Design review of a minibinder against a Bacillaceae DUF4313 domain-containing protein

The site on this DUF4313 domain-containing protein from Bacillaceae posed a problem of mixed chemistry. Aromatic and aliphatic side chains lay among polar groups across strands, helices and loops, so a binder had to cover greasy surface without leaving buried polar atoms short of hydrogen-bond partners. All structures and binding effects described here were computed, and none was tested by experiment.

Target sequence: MQIYFSPEFMNENAQVLNIVTDDNKPVGYMAFLMEETKKKMYVYGQLEEEGVYEDFKDLVKPYLQGLTKLKPGLEVFSYLTVGGKKIELEAKKKEEE

Starting binder sequence: NNLKFRWVSDNIFEIVEDGRVYDVTLSLDKKTGEASAKVNKSSYSSKVRFLIRFLMFFYKKSQ

Predicted structure:
């Protein structure tokens, strides 16, 4: 299955990329946060299901490899998951229908 | 917004905007340090142009 990054937000320090199919169905997201002066980058991402895992690796691998070569000594902290339960931050939202 | 992209290889990527497909090849001139992009279409939106510039910036940095 062909998947793509769909930019939500991109600049030199932060990128928030949705992951979508050919027909723009959301299947996950990925965020890159660069703390350049401290030589740290945080990579957070979540896939909605395991069925796209191999496609996800092919999508992300070249980009992540390029980023890690960008700054010698850059520490990369990666938090990539499949699945998960949505957590509501405002419980009153459902009670106030 | 239906803008999306993927890598085909380490210097070739595909941008899709509203069903229009752009094949983009990135190159770097080692003598000048200048990056360039070859696009298979001569006309494209400002959003596509911005994305190409952004990807060239990261490509140049990833050497």
């Amino acid at each position: 299955m062909q998947i793509y990054f769909s930019p939500e937000f991109m600049n030199e320090n932060a990128q928030v990329l949705n992951i979508v199919t050919d027909d723009n169905k959301p299947v996950g997201y990925m965020a890159f946060l660069m703390e350049e002066t401290k030589k740290k980058m945080y990579v957070y991402g979540q896939l909605e299901e395991e069925g796209v895992y191999e496609d996800f690796k092919d999508l992300v691998k070249p980009y992540l490899q390029g980023l890690t070569k960008l700054k010698p000594g850059l520490e990369v902290f990666s938090y990539l998951t499949v699945g998960g339960k949505k957590i509501e931050l405002e419980a009153k939202k459902k009670e106030e229908e | 917004n239906n803008l999306k992209f993927r890598w085909v290889s380490d210097n070739i990527f595909e941008i899709v905007e509203d069903g229009r497909v752009y094949d983009v090849t990135l190159s770097l001139d080692k003598k000048t340090g200048e990056a360039s992009a070859k696009v298979n279409k001569s006309s494209y939106s400002s959003k596509v142009r911005f994305l190409i510039r952004f990807l060239m910036f990261f490509y140049k940095k990833s050497q």

Mutations always refer to the binder. Each mutant was made from and compared with the reference, meaning the best design up to that point.

Mutant 1. K4E reversed a charge in the binder's first strand, where the lysine lay against target Y4, S6 and V20 and hydrogen-bonded to target N24 and the backbone of T21 and D22. Predicted binding was much weaker, and the starting design remained the reference. The mutant could not be placed reliably on the target. Glutamate probably fit poorly because it is shorter and cannot donate hydrogen bonds as lysine does.

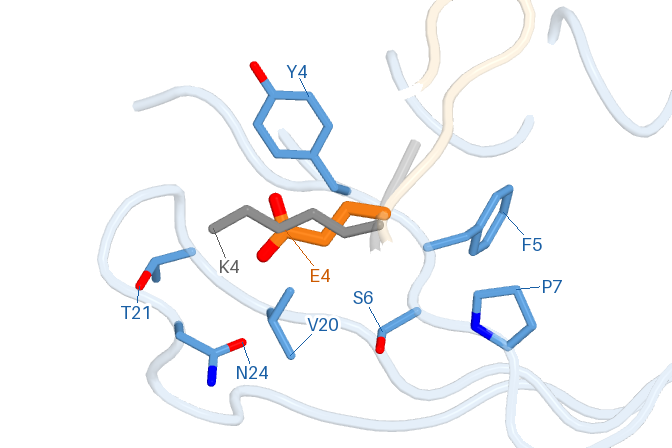
K4E is shown with the old side chain in gray, the new one in orange, and target residues including Y4, S6, V20 and N24 in blue. These views use one predicted model apiece and draw its polar contacts as dashes; the text goes by what most predictions agree on, which may be fewer bonds.

Mutant 2. R6T shortened a first-strand side chain that rested on target Q2 and Y4. It came out far behind in the prediction and was not kept. No dependable binding arrangement emerged, which suggested that this version of the binder relied on the arginine's contacts.

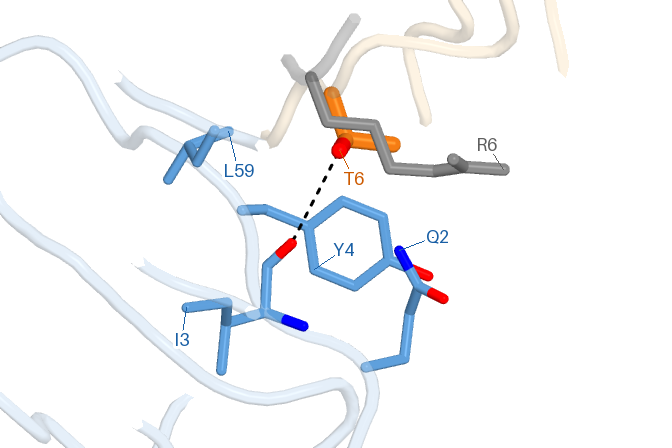
R6T is shown beside target Q2, I3, Y4 and L59.

Mutant 3. W7F+F58Y changed a first-strand tryptophan that touched target Y63 and a helix phenylalanine that touched target L67 and L70. The modelled interaction got stronger, and this mutant became the reference. Binder F7 reached target P62 as well as Y63, while binder Y58 stayed against the same leucines. The smaller ring at position 7 may have sat better on the target helix, but neither mutation was tested alone.

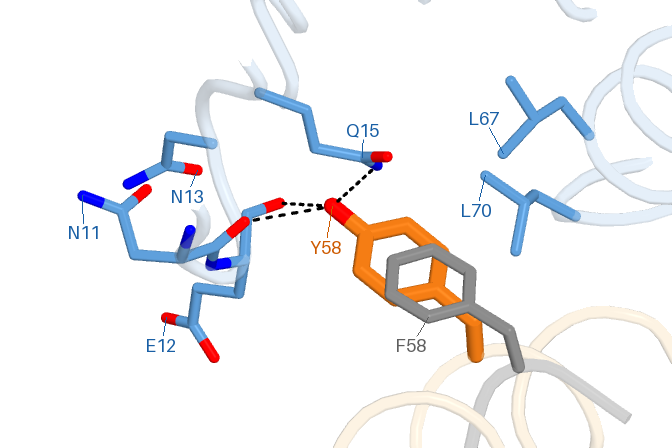
F58Y is shown with target residues including E12, Q15, L67 and L70.

Mutant 4. K4A+F5L removed the lysine that spanned target Y4, S6 and V20 and bonded to T21, D22 and N24. It also replaced binder F5, which paired backbones with target F5 and contacted target F5, P7, M10 and L17. Predicted binding was far weaker, so both mutations were dropped. The complex had no trustworthy model. Trimming neighboring side chains probably removed too much contact, though the share of each was unclear.

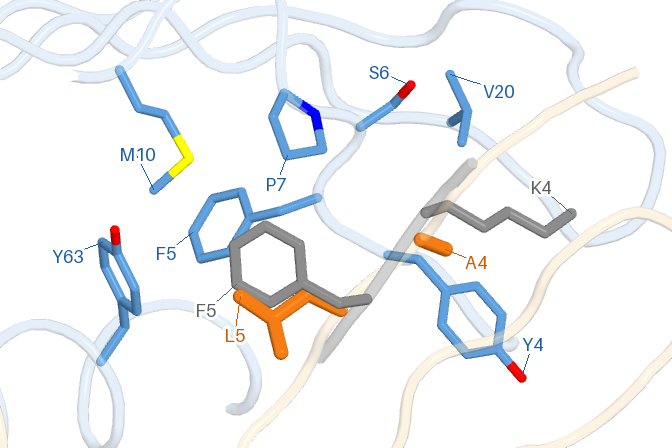
K4A+F5L is shown with target residues including Y4, F5, P7, M10 and V20.

Mutant 5. K41E reversed the charge of a loop residue that had no lasting contact with the target. Predicted binding was essentially unchanged, and the reference stood. The glutamate also stayed clear of the target, which likely explained the indifference, although binder K61 picked up a contact with target L70.

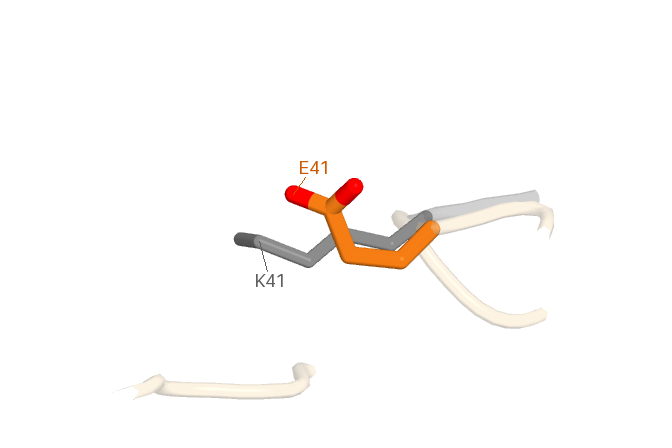
K41E is shown with no target residue close enough to be drawn.

Mutant 6. S9G removed a first-strand side chain that only grazed target P62. The mutant came out about level in the prediction and was not adopted. The glycine made no consistent contact. Elsewhere, binder F5 reached target Y63, binder R6 hydrogen-bonded to target Q2, and binder Y58 bonded to the backbone of target Y63. Loss of the salt bridge between binder D10 and target K69 may have offset these gains.

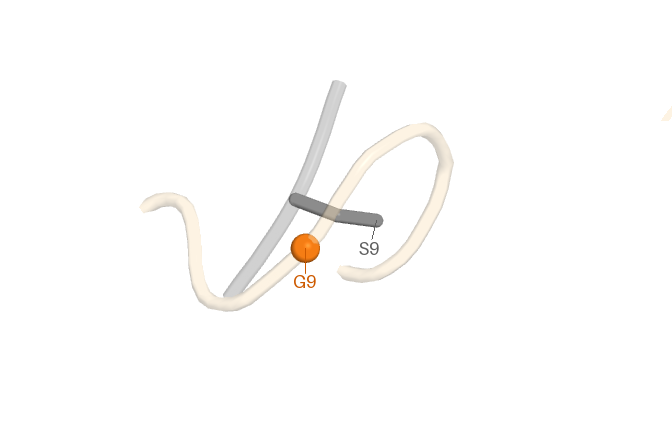
S9G is shown with the old binder laid onto the new pose and no target residue near enough to draw.

Mutant 7. F5I put a branched aliphatic side chain in place of the ring that met target F5, P7, M10 and L17. The modelled interaction got weaker, and phenylalanine was retained. Isoleucine preserved the backbone pairing and the contacts with target F5 and P7, but missed M10 and L17. Binder L51 also lost target M10, and binder K4 lost target S6 and T21. New contacts elsewhere, including a salt bridge from binder K61 to target E12, apparently did not make up for the ring's reach.

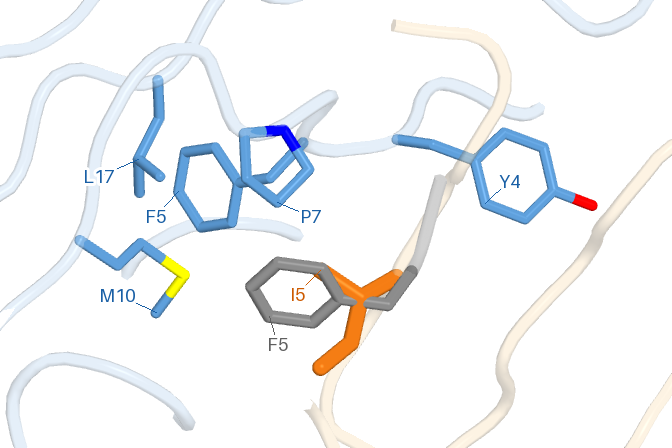
F5I is shown with target Y4, F5, P7, M10 and L17.

Mutant 8. S9G+S43K combined removal of the serine that brushed target P62 with a new lysine at a loop position outside the interface. Predicted binding stayed about the same, and neither mutation was carried forward. Neither new residue engaged the target steadily, though binder F5 again reached target Y63. Both positions seemed peripheral.

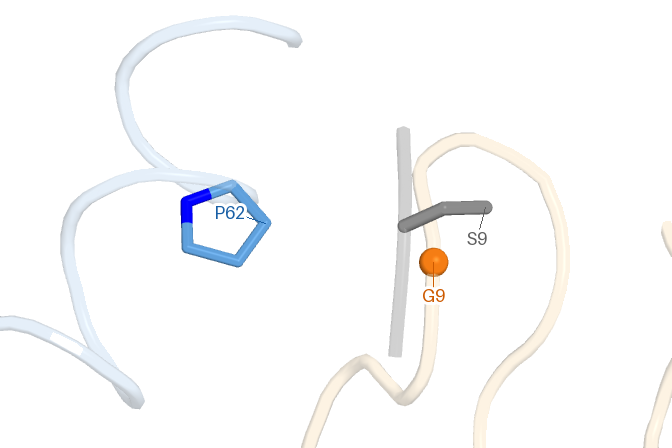
S9G is shown near target P62.

Mutant 9. R6T again replaced the arginine lying on target Q2 and Y4, now in a binder carrying W7F+F58Y. It came out ahead in the prediction and became the reference. Threonine stayed against target Y4 and hydrogen-bonded to target Q2 and the backbone of I3. Binder Y58 gained target G66 and a bond to the backbone of Y63, binder F5 traded target L17 for Y63, and binder D10 lost its salt bridge. Threonine suits strands, but the contrast with mutant 2 implied that its benefit depended on how the earlier aromatic mutations seated the binder.

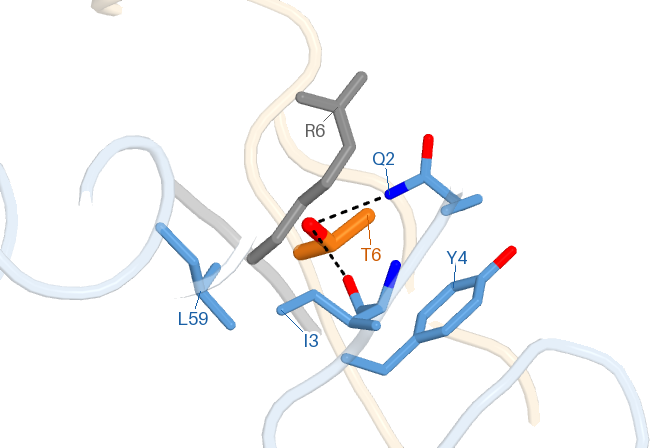
R6T is shown with target Q2, I3, Y4 and L59.

Mutant 10. K4L+F13V replaced the lysine that covered target Y4, S6 and V20 and bonded to T21, D22 and N24, along with a second-strand phenylalanine that had no regular target contact. Predicted binding was stronger, and both mutations entered the reference. Leucine covered the same surface without the hydrogen bonds. Binder F54 gained target E12, while binder F7 and S62 lost target P62 and G66, respectively. Nonpolar coverage may have been the lysine's main contribution, although the effect of F13V could not be separated.

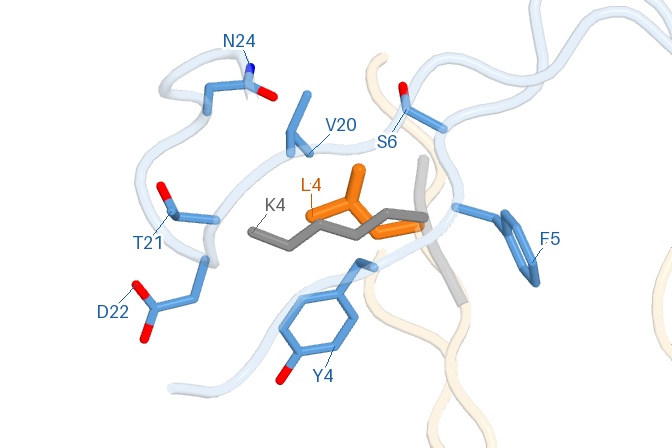
K4L is shown with target residues including Y4, S6, V20, D22 and N24.

Mutant 11. N2F placed a ring at a loop position that had only skimmed target S6 and N24. The mutation was expected to hurt binding badly and was discarded. The phenylalanine contacted target Y4, V20, D22 and N24, but binder F5 lost target M10 and binder T6 lost its bond to target Q2. The bulky ring may have won its contacts by pulling the adjoining strand out of place.

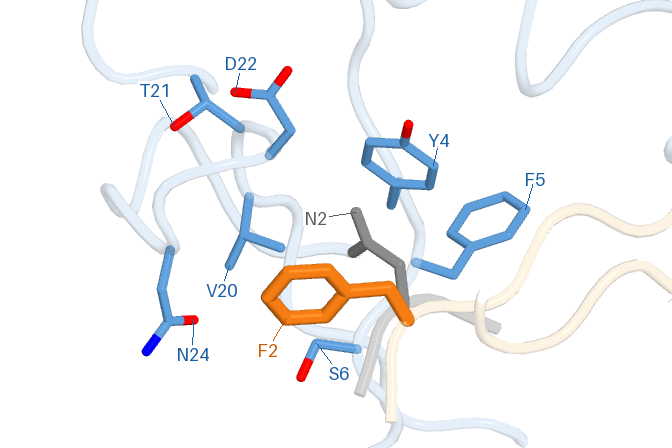
N2F is shown near target Y4, V20, D22 and N24, with the old binder laid onto the new pose.

Mutant 12. L4I exchanged the leucine on target Y4, S6 and V20 for its isomer. The modelled interaction got much weaker, so leucine stayed. Isoleucine touched target Y4 and S6 but not V20, and binder F5 lost target Y63. Branching next to the backbone probably altered the strand's fit, suggesting that hydrophobicity alone was not enough here.

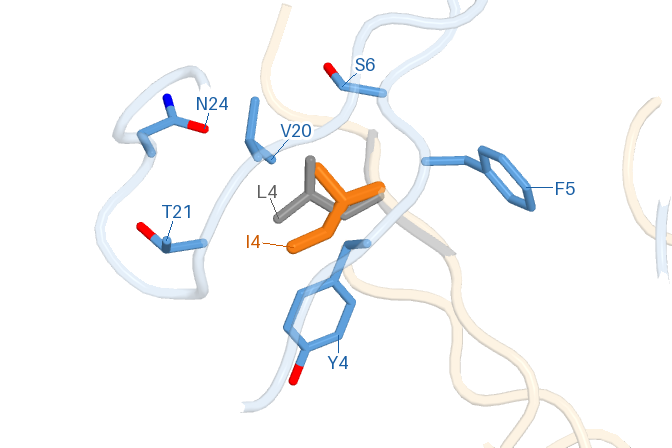
L4I is shown with target residues including Y4, S6 and V20.

Mutant 13. F5L, this time alone, replaced the residue that paired backbones with target F5 and touched target F5, P7, M10 and Y63. The mutant came out behind in the prediction and was set aside. The binder sat differently, with leucine touching only target F5 and Y63 and its backbone bond gone. As with isoleucine, an aliphatic side chain seemed unable to fill the ring's space.

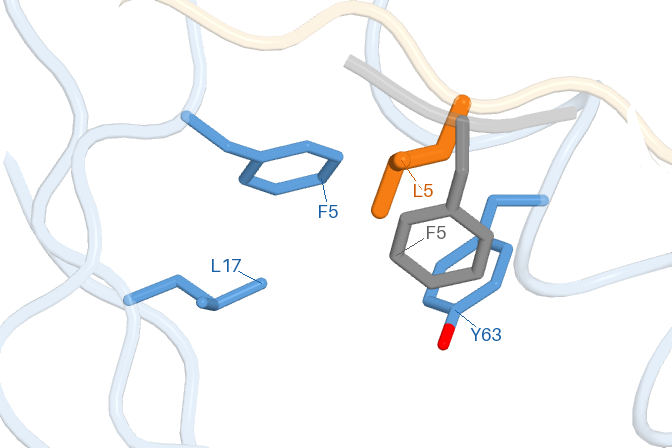
F5L is shown with target F5, L17 and Y63, with the old binder laid onto the new pose.

Mutant 14. N1D introduced a negative charge at the binder's first residue, which had no persistent target contact. The prediction showed no appreciable change in binding, and the reference was kept. Aspartate likewise found no partner, presumably remaining in solvent.

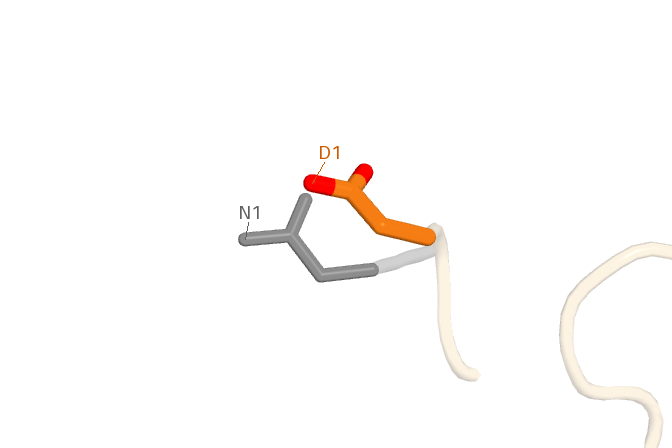
N1D is shown with no target residue close enough to appear.

Mutant 15. Y58F removed the hydroxyl from the helix tyrosine, which lay against target Y63, G66 and L67 and hydrogen-bonded to the backbone of target P62 and Y63. Predicted binding was far weaker, and tyrosine was retained. The binder's placement became uncertain, suggesting that the hydroxyl anchored it to the target helix. The starting design had docked with phenylalanine here, so this dependence probably arose with the intervening mutations.

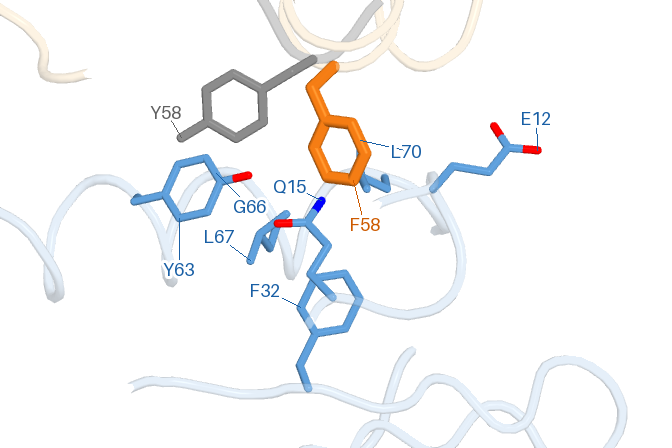
Y58F is shown near target Y63, G66, L67 and L70, with the mutant laid onto the earlier design's pose.

Mutant 16. T6S removed a methyl group from the threonine that touched target Y4 and bonded to target Q2 and the backbone of I3. It came out far behind in the prediction and was dropped. Serine still touched target Y4 but lost the hydrogen bonds despite having a hydroxyl. Helix contacts shifted too, with binder F54 losing target E12 for N11 and Q15, and binder F57 losing target L70. The methyl likely helped hold the hydroxyl and the strand in a bonding geometry.

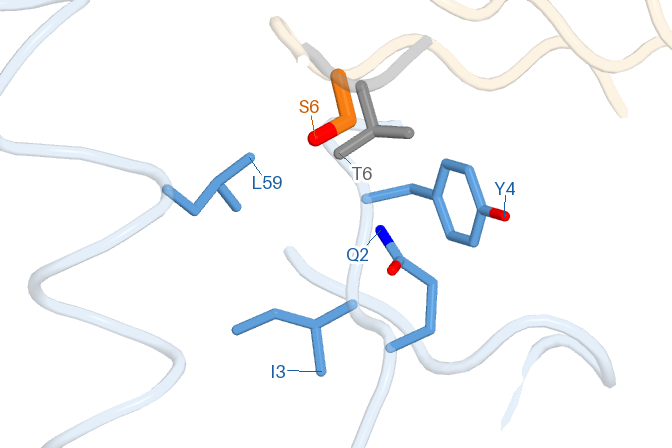
T6S is shown beside target Q2, I3, Y4 and L59.

Mutant 17. F54W enlarged a helix ring that contacted target M10 and E12. The mutation was expected to help binding, and the mutant became the reference. Tryptophan kept those contacts, extended to target Q15, L67 and L70, and hydrogen-bonded to target Y63. Its broad ring and NH donor apparently suited this mixed surface, outweighing the contacts that binder L4, F5 and F57 lost with target V20, Y63 and E12, respectively.

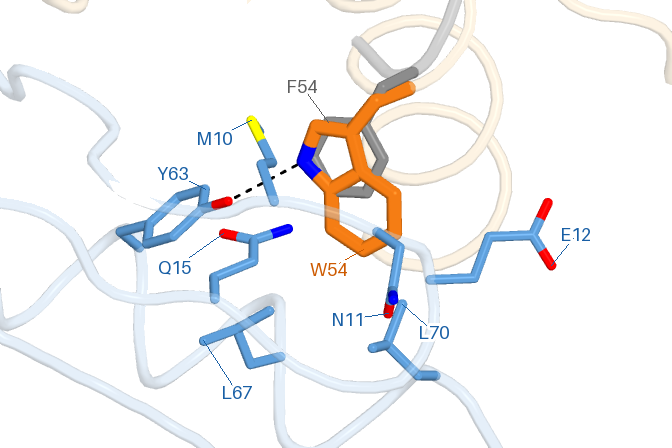
F54W is shown with target residues including M10, E12, Q15, Y63, L67 and L70.

Mutant 18. F5L+T6R replaced the ring on target F5, P7 and M10 and the threonine that bonded to target Q2 and I3 and touched Y4. The modelled interaction got far weaker, leaving the reference unchanged. No reliable complex was obtained. Earlier single mutants had favored phenylalanine and, once W7F+F58Y was present, threonine, so both changes plausibly contributed.

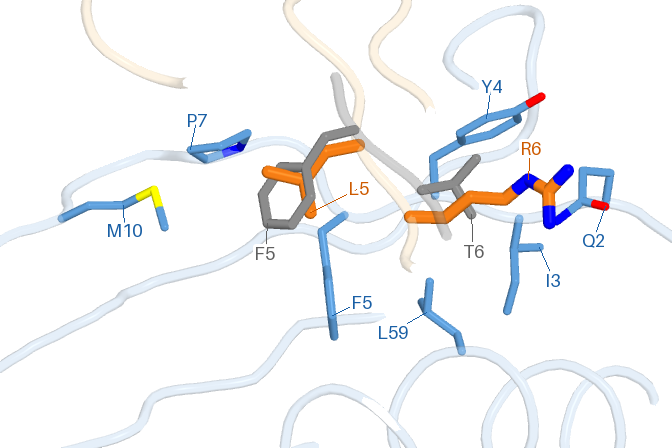
F5L+T6R is shown with target residues including Q2, I3, Y4, F5, P7 and M10.

The best design overall was mutant 17, which carried K4L+R6T+W7F+F13V+F54W+F58Y. Its interface was modelled with confidence, and its predicted binding was much stronger than that of the starting design.

Final binder sequence: NNLLFTFVSDNIVEIVEDGRVYDVTLSLDKKTGEASAKVNKSSYSSKVRFLIRWLMFYYKKSQ

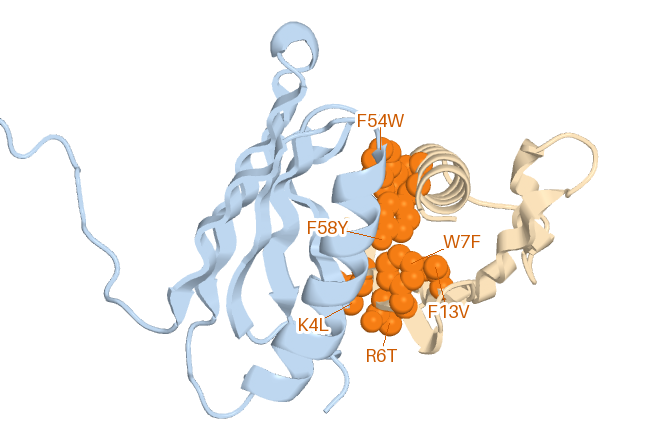
The whole final complex is shown with the target in pale blue, the binder in pale orange, and the side chains that differ from the start as orange spheres.

The predictions favored a binder that paired its first strand with the target's strand around target F5 and presented aromatic side chains from a helix. On the binder strand, they favored leucine at position 4 against target Y4 and S6, though it was introduced only alongside F13V. They preferred phenylalanine at position 5 to cover target F5, P7 and M10, and threonine at position 6 to bond with target Q2 and I3, the latter only after W7F+F58Y. Binder F7 supplied a ring against target Y63. On the binder helix, they favored rings that also donate hydrogen bonds: tryptophan at position 54 to target Y63, and tyrosine at position 58 to the backbone of target P62 and Y63.

Changes at binder positions 1, 9, 41 and 43 made little predicted difference. The models argued against glutamate or isoleucine at position 4, aliphatic replacements at position 5, serine at position 6, loss of the hydroxyl at position 58, and phenylalanine at position 2, where added contacts came with losses along the strand.